Nanobody designs against a Blautia phage head-tail connector protein

The target was a phage head-tail connector protein from Blautia.

Target sequence: MAYTETDLEITVDWLKDMLREKSSVADTEIRDLIESCVLELKIAGVQGKLTDPLYRQAVKLYAKAHFGYDSDSEKFLKAFQNLRDSMALSGEYGGGASGL

Starting nanobody, numbered sequentially along the chain: QVQLQESGGGLVQAGGSLRLSCAASGSIFVLASHGWYRQAPGKEREFVAGIGEEDKGAYADSVKGRFTISRDNDTVYLQMNSLKPEDTAVYYCAAKQNFRNRKGKSKLYWGQGTQVTVSS

Computed backbone of the complex, before any changes:
């Protein structure tokens, strides 16, 4: 389950919009954040692509949890964990699902 | 500054075994997640195995049943059994860490890689 460099670049730009970040200085940090999220999802048994809407929602929640400085970070982290766990148990996104 | 060091690579015949180790320095890996990735010449880097806080392993289909990821204190291991020539690659350890000075932020660190060569 690989993502392309193009998918990663598109996702960085999308997250910058969601986080209200306009500077290119944060691009490397946001890239690392996406890759960290993908690792976390793989560990939980979640399959998916950076182009899939629900998978992108999980990435967005993770990014909001880990990029911000305020008390909302804990709420976003819990929301991410709940979505991650739900996706892992689903037939469509779970590690045992064939996607057929 | 976090540093990851892989060890345990080498040359082995098909059907053999190797155990890779990944040790971290300069950090605390509380709630940290670890992954092993590999890259063969001319191919994209691919996920091999991952382990999180609860010590449950996740595996790529190509290695499931043959490889086991585990963690003991500060060291993460990849036990590789029933090795095939197709497993020949540079293996990279990765680790996810939350930085306290950027509350809520996460960073993925990579090791230098260790060569695994499986001869037929």
């Amino acid at each position: 389950m690989a993502y392309t460099e193009t998918d990663l670049e598109i996702t960085v730009d999308w997250l910058k919009d969601m986080l209200r970040e306009k500077s290119s200085v944060a691009d490397t940090e946001i890239r690392d954040l996406i890759e960290s999220c993908v690792l976390e999802l793989k560990i939980a048994g979640v399959q998916g692509k950076l182009t899939d809407p629900l998978y992108r929602q999980a990435v967005k929640l993770y990014a909001k949890a880990h990029f911000g400085y305020d008390s909302d970070s804990e709420k976003f982290l819990k929301a991410f964990q709940n979505l991650r766990d739900s996706m892992a148990l689903s037939g469509e996104y779970g590690g045992g699902a064939s996607g057929l | 500054q976090v540093q990851l060091q892989e060890s345990g690579g080498g040359l082995v015949q098909a059907g053999g075994s190797l155990r890779l180790s990944c040790a971290a320095s300069g950090s605390i890996f509380v709630l940290a997640s670890h992954g092993w990735y590999r890259q063969a010449p001319g191919k994209e880097r691919e996920f091999v195995a991952g382990i999180g806080e609860e010590d449950k392993g996740a595996y790529a289909d190509s290695v499931k049943g043959r490889f086991t990821i585990s963690r003991d204190n500060d060291t993460v291991y990849l036990q590789m059994n029933s090795l095939k020539p197709e497993d020949t690659a540079v293996y990279y350890c990765a680790a996810k860490q939350n930085f306290r000075n950027r509350k809520g932020k996460s960073k993925l660190y990579w090791g230098q890689g260790t060569q695994v060569t499986v001869s037929s």

All structures and binding changes here were predicted by computer rather than measured.

With L108F installed in CDR3, the nanobody was predicted to be a far superior binder. Leu108 had rested against only the target's Glu35. Phenylalanine spread across Asp32, Glu35, Ser36 and Leu39, and its backbone hydrogen-bonded to Asp32. The broad ring probably covered this helical surface more fully than leucine could, outweighing a lost hydrogen bond between the binder's Ser33 and the target's Glu40. This became the working design.

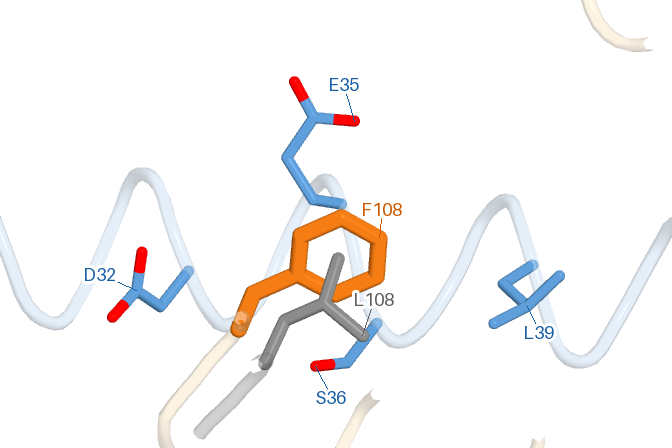
L108F beside the target's Asp32, Glu35, Ser36 and Leu39, with the old side chain gray, the new one orange and target residues blue. Dashes in these pictures mark polar contacts in a single prediction; some don't hold up in repeat predictions, and the text doesn't count them.

With S33A, A58G and R100G in place, the next design was expected to bind far worse. Ser33 in CDR1 had grazed the target's Leu39 and Ile43, Ala58 in CDR2 had leaned on Ile43, and Arg100 in CDR3 had no steady partner. The variant could not be placed reliably on the target, and those modest contacts did not explain why.

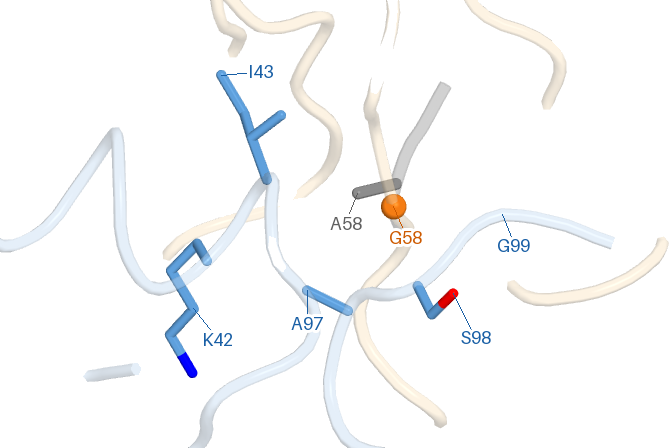
A58G laid onto the earlier pose, near the target's Lys42, Ile43 and Ala97.

G52N, A58G, K103R and F108V together brought a large predicted impairment. In CDR2, Asn52 pressed closer to the target's Ile43 while Gly58 only brushed it, and position 103 in CDR3 remained unengaged. Val108 still touched the target's Asp32 and Ser36 but gave up Glu35, Leu39 and the backbone hydrogen bond. Valine's short reach was a likely cause, though it was not tested alone.

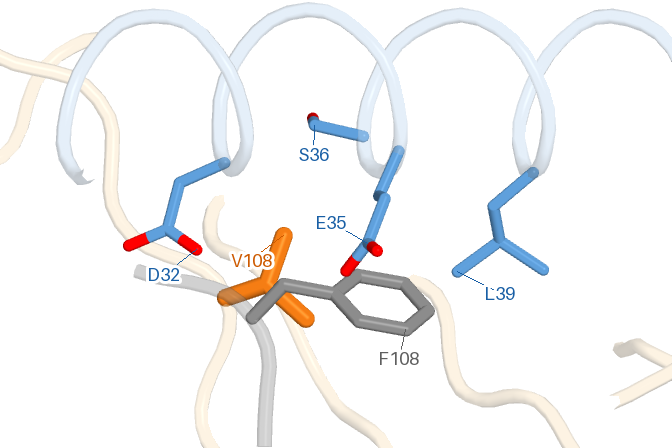
F108V beside the target's Asp32, Glu35, Ser36 and Leu39.

With H34L, A58L, K105V and F108V applied, predicted binding was sharply reduced. His34 in CDR1 and Ala58 had both lain by the target's Ile43, and Lys105 in CDR3 had rested on its Glu29. No dependable pose emerged. Crowding at 58, loss of a positive charge near Glu29 and removal of the ring at 108 could each have contributed.

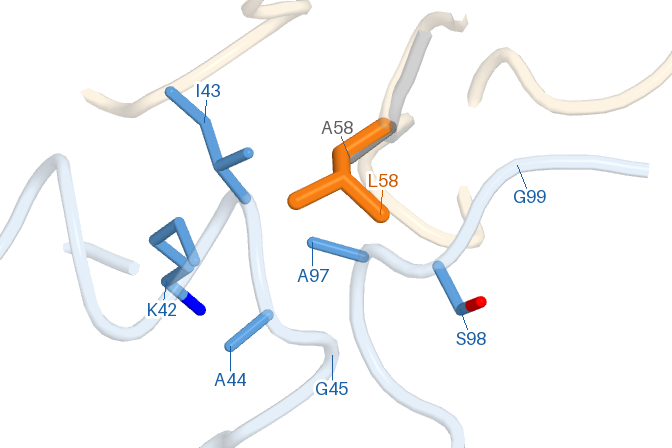
A58L laid onto the earlier pose, near the target's Lys42, Ile43 and Ala44.

Carrying R102L, S106N, K107H and F108N, all in CDR3, the nanobody was expected to be a much inferior binder. Arg102 had hydrogen-bonded to the target's Ser73, Ser106 had sat against Leu33, and Lys107 had skimmed Asp32 and Ser36. The new contacts were unknown because the pose was uncertain, but a small, polar asparagine seemed a poor substitute for a ring lying on Leu39.

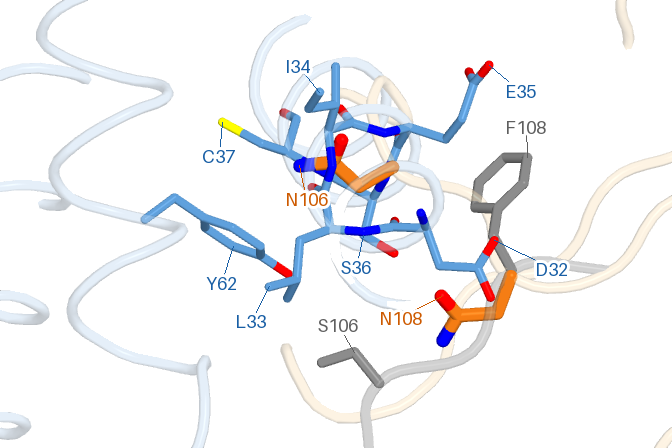
F108N and S106N laid onto the earlier pose, near the target's Asp32, Leu33, Glu35 and Ser36.

The design with G57T, R102S and F108V was computed to bind the target much less well. Gly57 in CDR2 had made no lasting contact, so the obvious sacrifices were Arg102's reach to the target's Ser73 and Phe108's coverage of the helix. Without a trustworthy pose, their effects could not be separated.

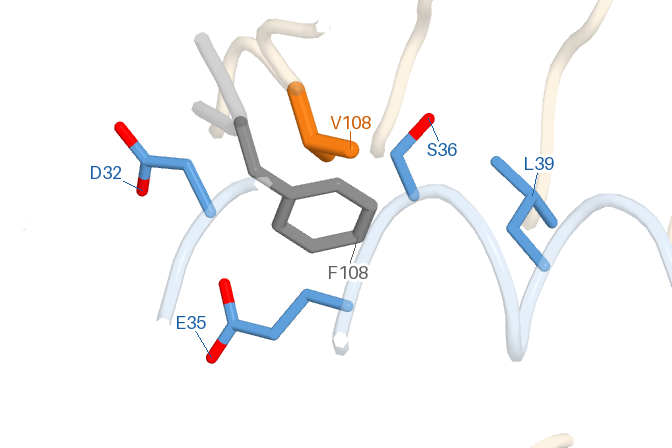
F108V with the target's Asp32, Glu35, Ser36 and Leu39.

For S33T, I51S and K96E, the prediction was a severe impairment. Ser33 and CDR2's Ile51 had touched the target only lightly, whereas Lys96 in CDR3 had lain along its Ser36, Leu39 and Glu40, forming a salt bridge with the last. The variant found no convincing pose. Glutamate at 96 would have put like charges together, a reasonable but unproven explanation.

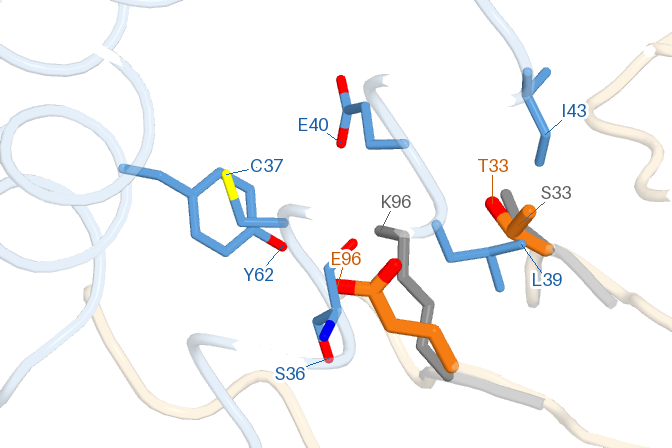
K96E and S33T laid onto the earlier pose, near the target's Ser36, Leu39 and Glu40.

With S33R, G50S and S106T applied, modelled binding fell steeply. Ser33 and CDR2's Gly50 had just reached the target's Ile43, and Ser106 had packed against its Leu33. Each replacement added bulk at the interface, so crowding was possible, but no reliable complex was available to show it.

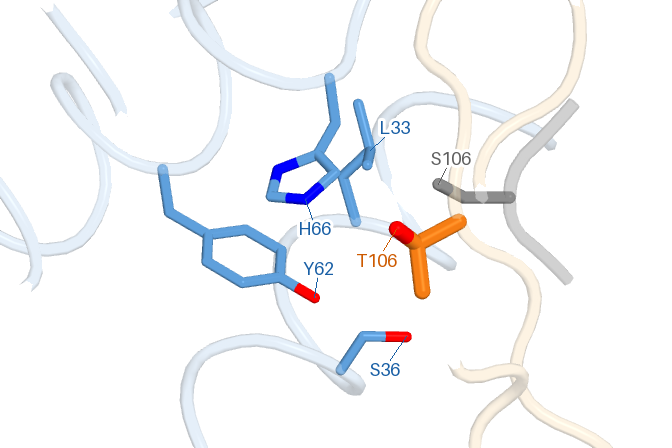
S106T laid onto the earlier pose, near the target's Leu33, Ser36, Tyr62 and His66.

With A58G, K105Y and F108M installed, the nanobody was predicted to be a far poorer binder, and its position on the target was unresolved. The replacements removed a methyl group from beside the target's Ile43, a positive charge from beside Glu29, and the ring at 108. Methionine is hydrophobic but flexible, and may not have reproduced that flat surface.

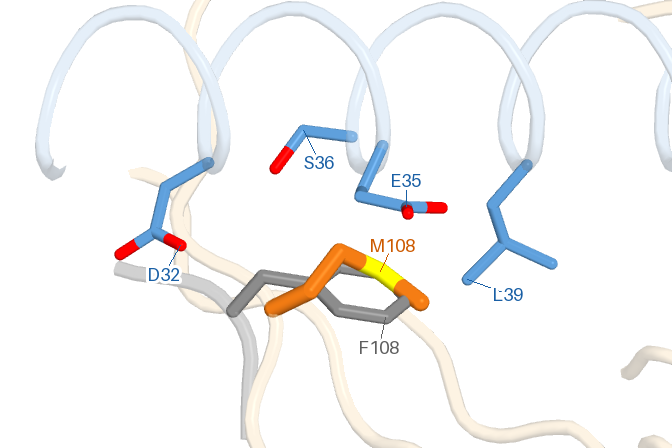
F108M laid onto the earlier pose, near the target's Asp32, Glu35, Ser36 and Leu39.

With G57T alone in place, the variant was expected to bind about as well as the working design. Where glycine had no steady contact, Thr57 made a backbone hydrogen bond to the target's Ser98, and the binder's Lys56 settled against Ile43 and Ala44. Ser98 lies in a glycine-rich, probably mobile tail, where a hydrogen bond may be worth little. The working design stayed unchanged.

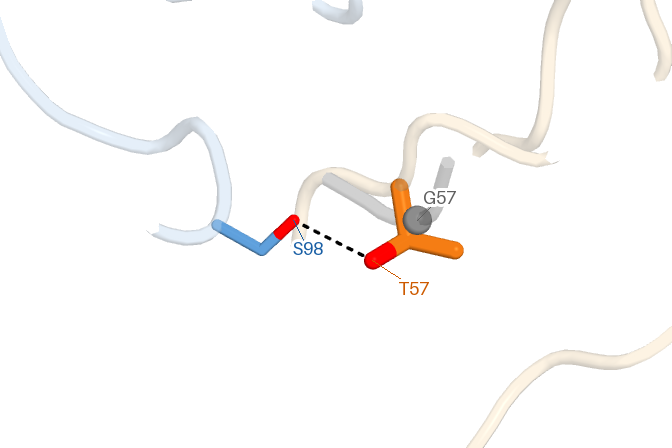
G57T beside the target's Ser98.

A58L, Y59E, K96Q and F108D amounted to a major predicted impairment, with no credible pose. Ala58 and Tyr59 in CDR2 had touched the target's Ile43 and Gly99, respectively. Gln96 could not form lysine's salt bridge, and Asp108 would have faced the target's Asp32 and Glu35. Shifting the binder toward negative charge likely suited this acidic surface badly.

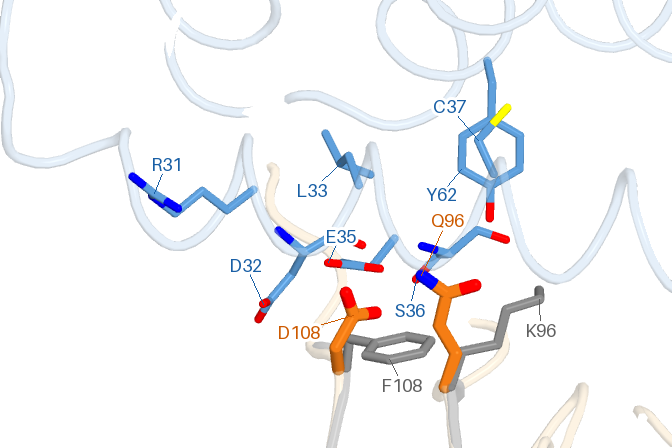
K96Q and F108D laid onto the earlier pose, near the target's Asp32, Glu35 and Ser36.

With S33A, G35V, I51L and K105R applied, binding was predicted to be greatly reduced. The binder's Ser33, Gly35 and Ile51 had made glancing contacts around the target's Leu39 and Ile43, and arginine preserved the charge of Lys105 near Glu29. Valine may have been too large for Gly35's place in CDR1, but the pose was too uncertain to identify a cause.

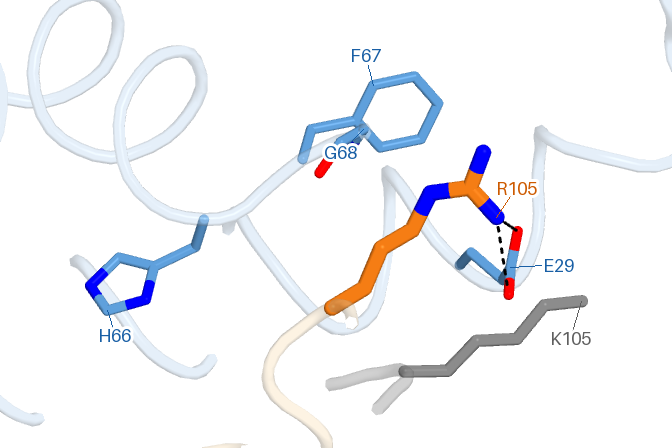
K105R with the target's Glu29, His66, Phe67 and Gly68.

Given G57T, A58G and F108V, the nanobody was again expected to be a far inferior binder, and it lacked a reliable pose. G57T had been neutral alone, which directed suspicion toward the trimmed side chains: Ala58 on the target's Ile43, and Phe108 on the helix from Asp32 to Leu39.

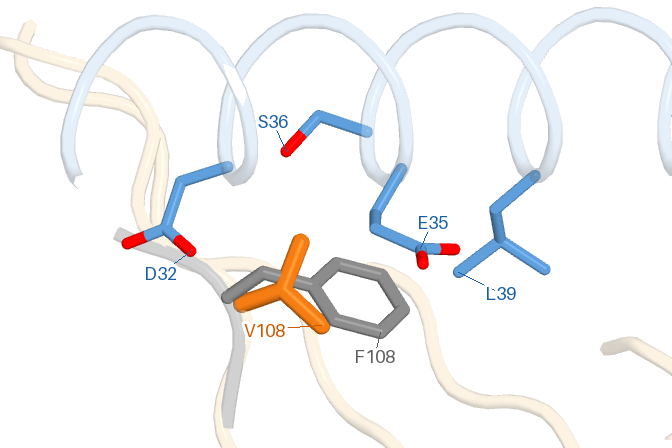
F108V laid onto the earlier pose, near the target's Asp32, Glu35, Ser36 and Leu39.

With G57T, A58G, K96T and K103R in place, the design was predicted to bind better. Thr57 and Gly58 only brushed the target's Ile43. Thr96 kept contact with Ser36 but surrendered the salt bridge to Glu40, which hydrogen-bonded to the binder's Ser33 instead. Arg103, unlike the unengaged lysine, formed a salt bridge with the target's Glu21 and lay against Phe67, while framework Phe47 gained contact with Leu39.

No single replacement could take the credit. Still, neither Ala58 nor Lys96 was indispensable, and the presence of G57T and A58G here strengthened the case against F108V in the preceding design. All four replacements entered the working design.

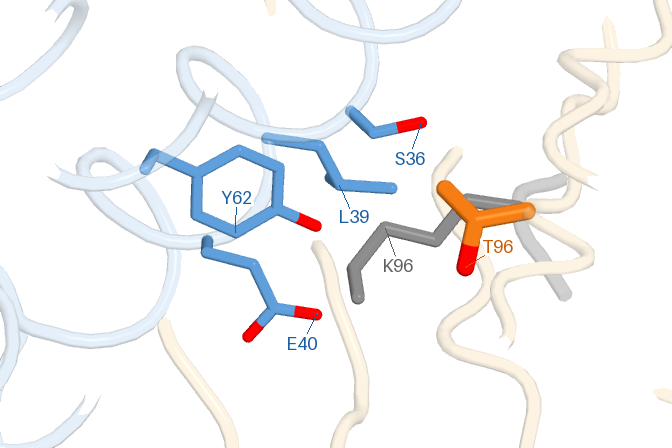
K96T beside the target's Ser36, Leu39, Glu40 and Tyr62.

S33V, F99R and N101S together brought a predicted improvement. Val33 traded serine's hydrogen bond for packing against the target's Leu39 and Glu40. In CDR3, Phe99 had scarcely reached the target's His66, but Arg99 formed a salt bridge with Glu29, hydrogen-bonded to the backbone of Phe67, and lay against Phe67 and Tyr69. Arginine's long chain and charged tip seemed well matched to this mixed acidic and aromatic patch. Ser101 lost asparagine's hydrogen bond to the target's Ser73, while Thr96 gained one to Ser36. The three replacements, their shares unresolved, joined the working design.

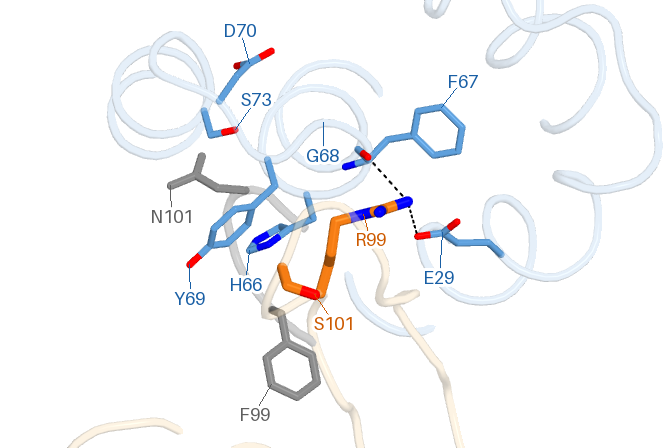
F99R and N101S near the target's Glu29, His66, Phe67, Tyr69 and Ser73.

With R99W applied, predicted binding was reduced. Tryptophan held no steady contact, losing arginine's links to the target's Glu29, Phe67 and Tyr69. Since phenylalanine had also engaged poorly here, the position appeared to need a flexible, positively charged hydrogen-bond donor more than a ring. Arg99 was retained.

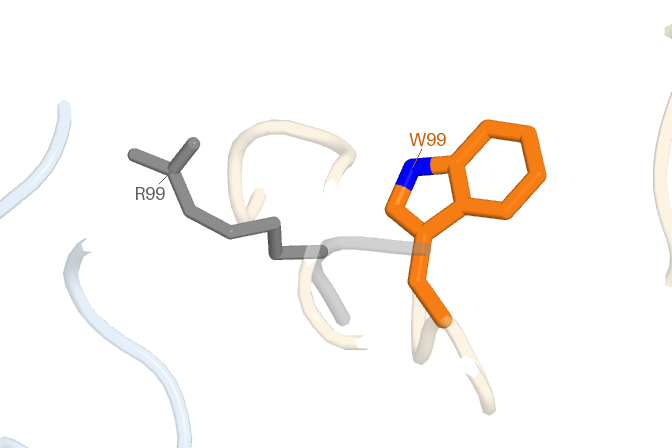
R99W with the old binder laid onto the new pose, where no target residue was close enough to draw.

The best design overall therefore carried S33V, G57T, A58G, K96T, F99R, N101S, K103R and L108F. It was predicted to bind far better than the starting nanobody, with a confidently modelled interface.

Final sequence: QVQLQESGGGLVQAGGSLRLSCAASGSIFVLAVHGWYRQAPGKEREFVAGIGEEDKTGYADSVKGRFTISRDNDTVYLQMNSLKPEDTAVYYCAATQNRRSRRGKSKFYWGQGTQVTVSS

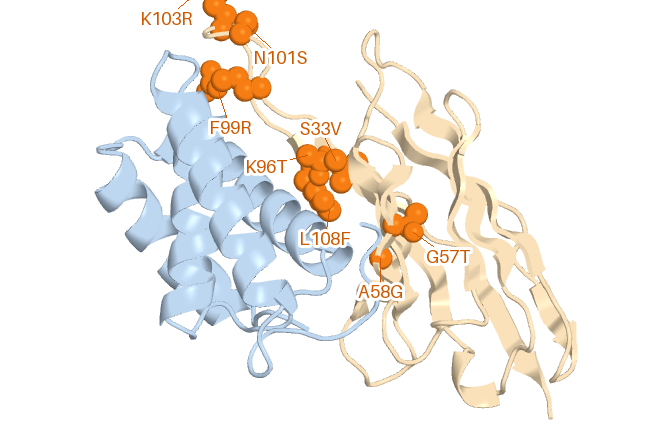
The whole final complex, with the target pale blue, the binder pale orange and side chains that differ from the start as orange spheres.

The predictions favored, most clearly, an aromatic ring at binder position 108 lying across the target's Asp32, Glu35, Ser36 and Leu39. That leucine was also covered by the binder's Val33 and framework Tyr37 and Phe47, while the small, polar Thr96 hydrogen-bonded to the target's Ser36. They also favored arginine at binder position 99, joining the target's Glu29 to its loop around Phe67 and Tyr69. Other CDR3 residues supported this patch: Asn98 hydrogen-bonded to the target's Tyr62, Arg100 and Arg102 met Tyr69, and Lys105 and Ser106 met Glu29. Thr57, Gly58 and Arg103 had no notable contacts in the final complex.

Predicted binding argued against aromatic residues at 99 and against giving up the ring at 108. It also cautioned against acidic side chains facing the target's Asp32, Glu35 and Glu40, and against added bulk at binder positions 35, 50, 58 and 106, although those replacements were only ever tried in combination with others.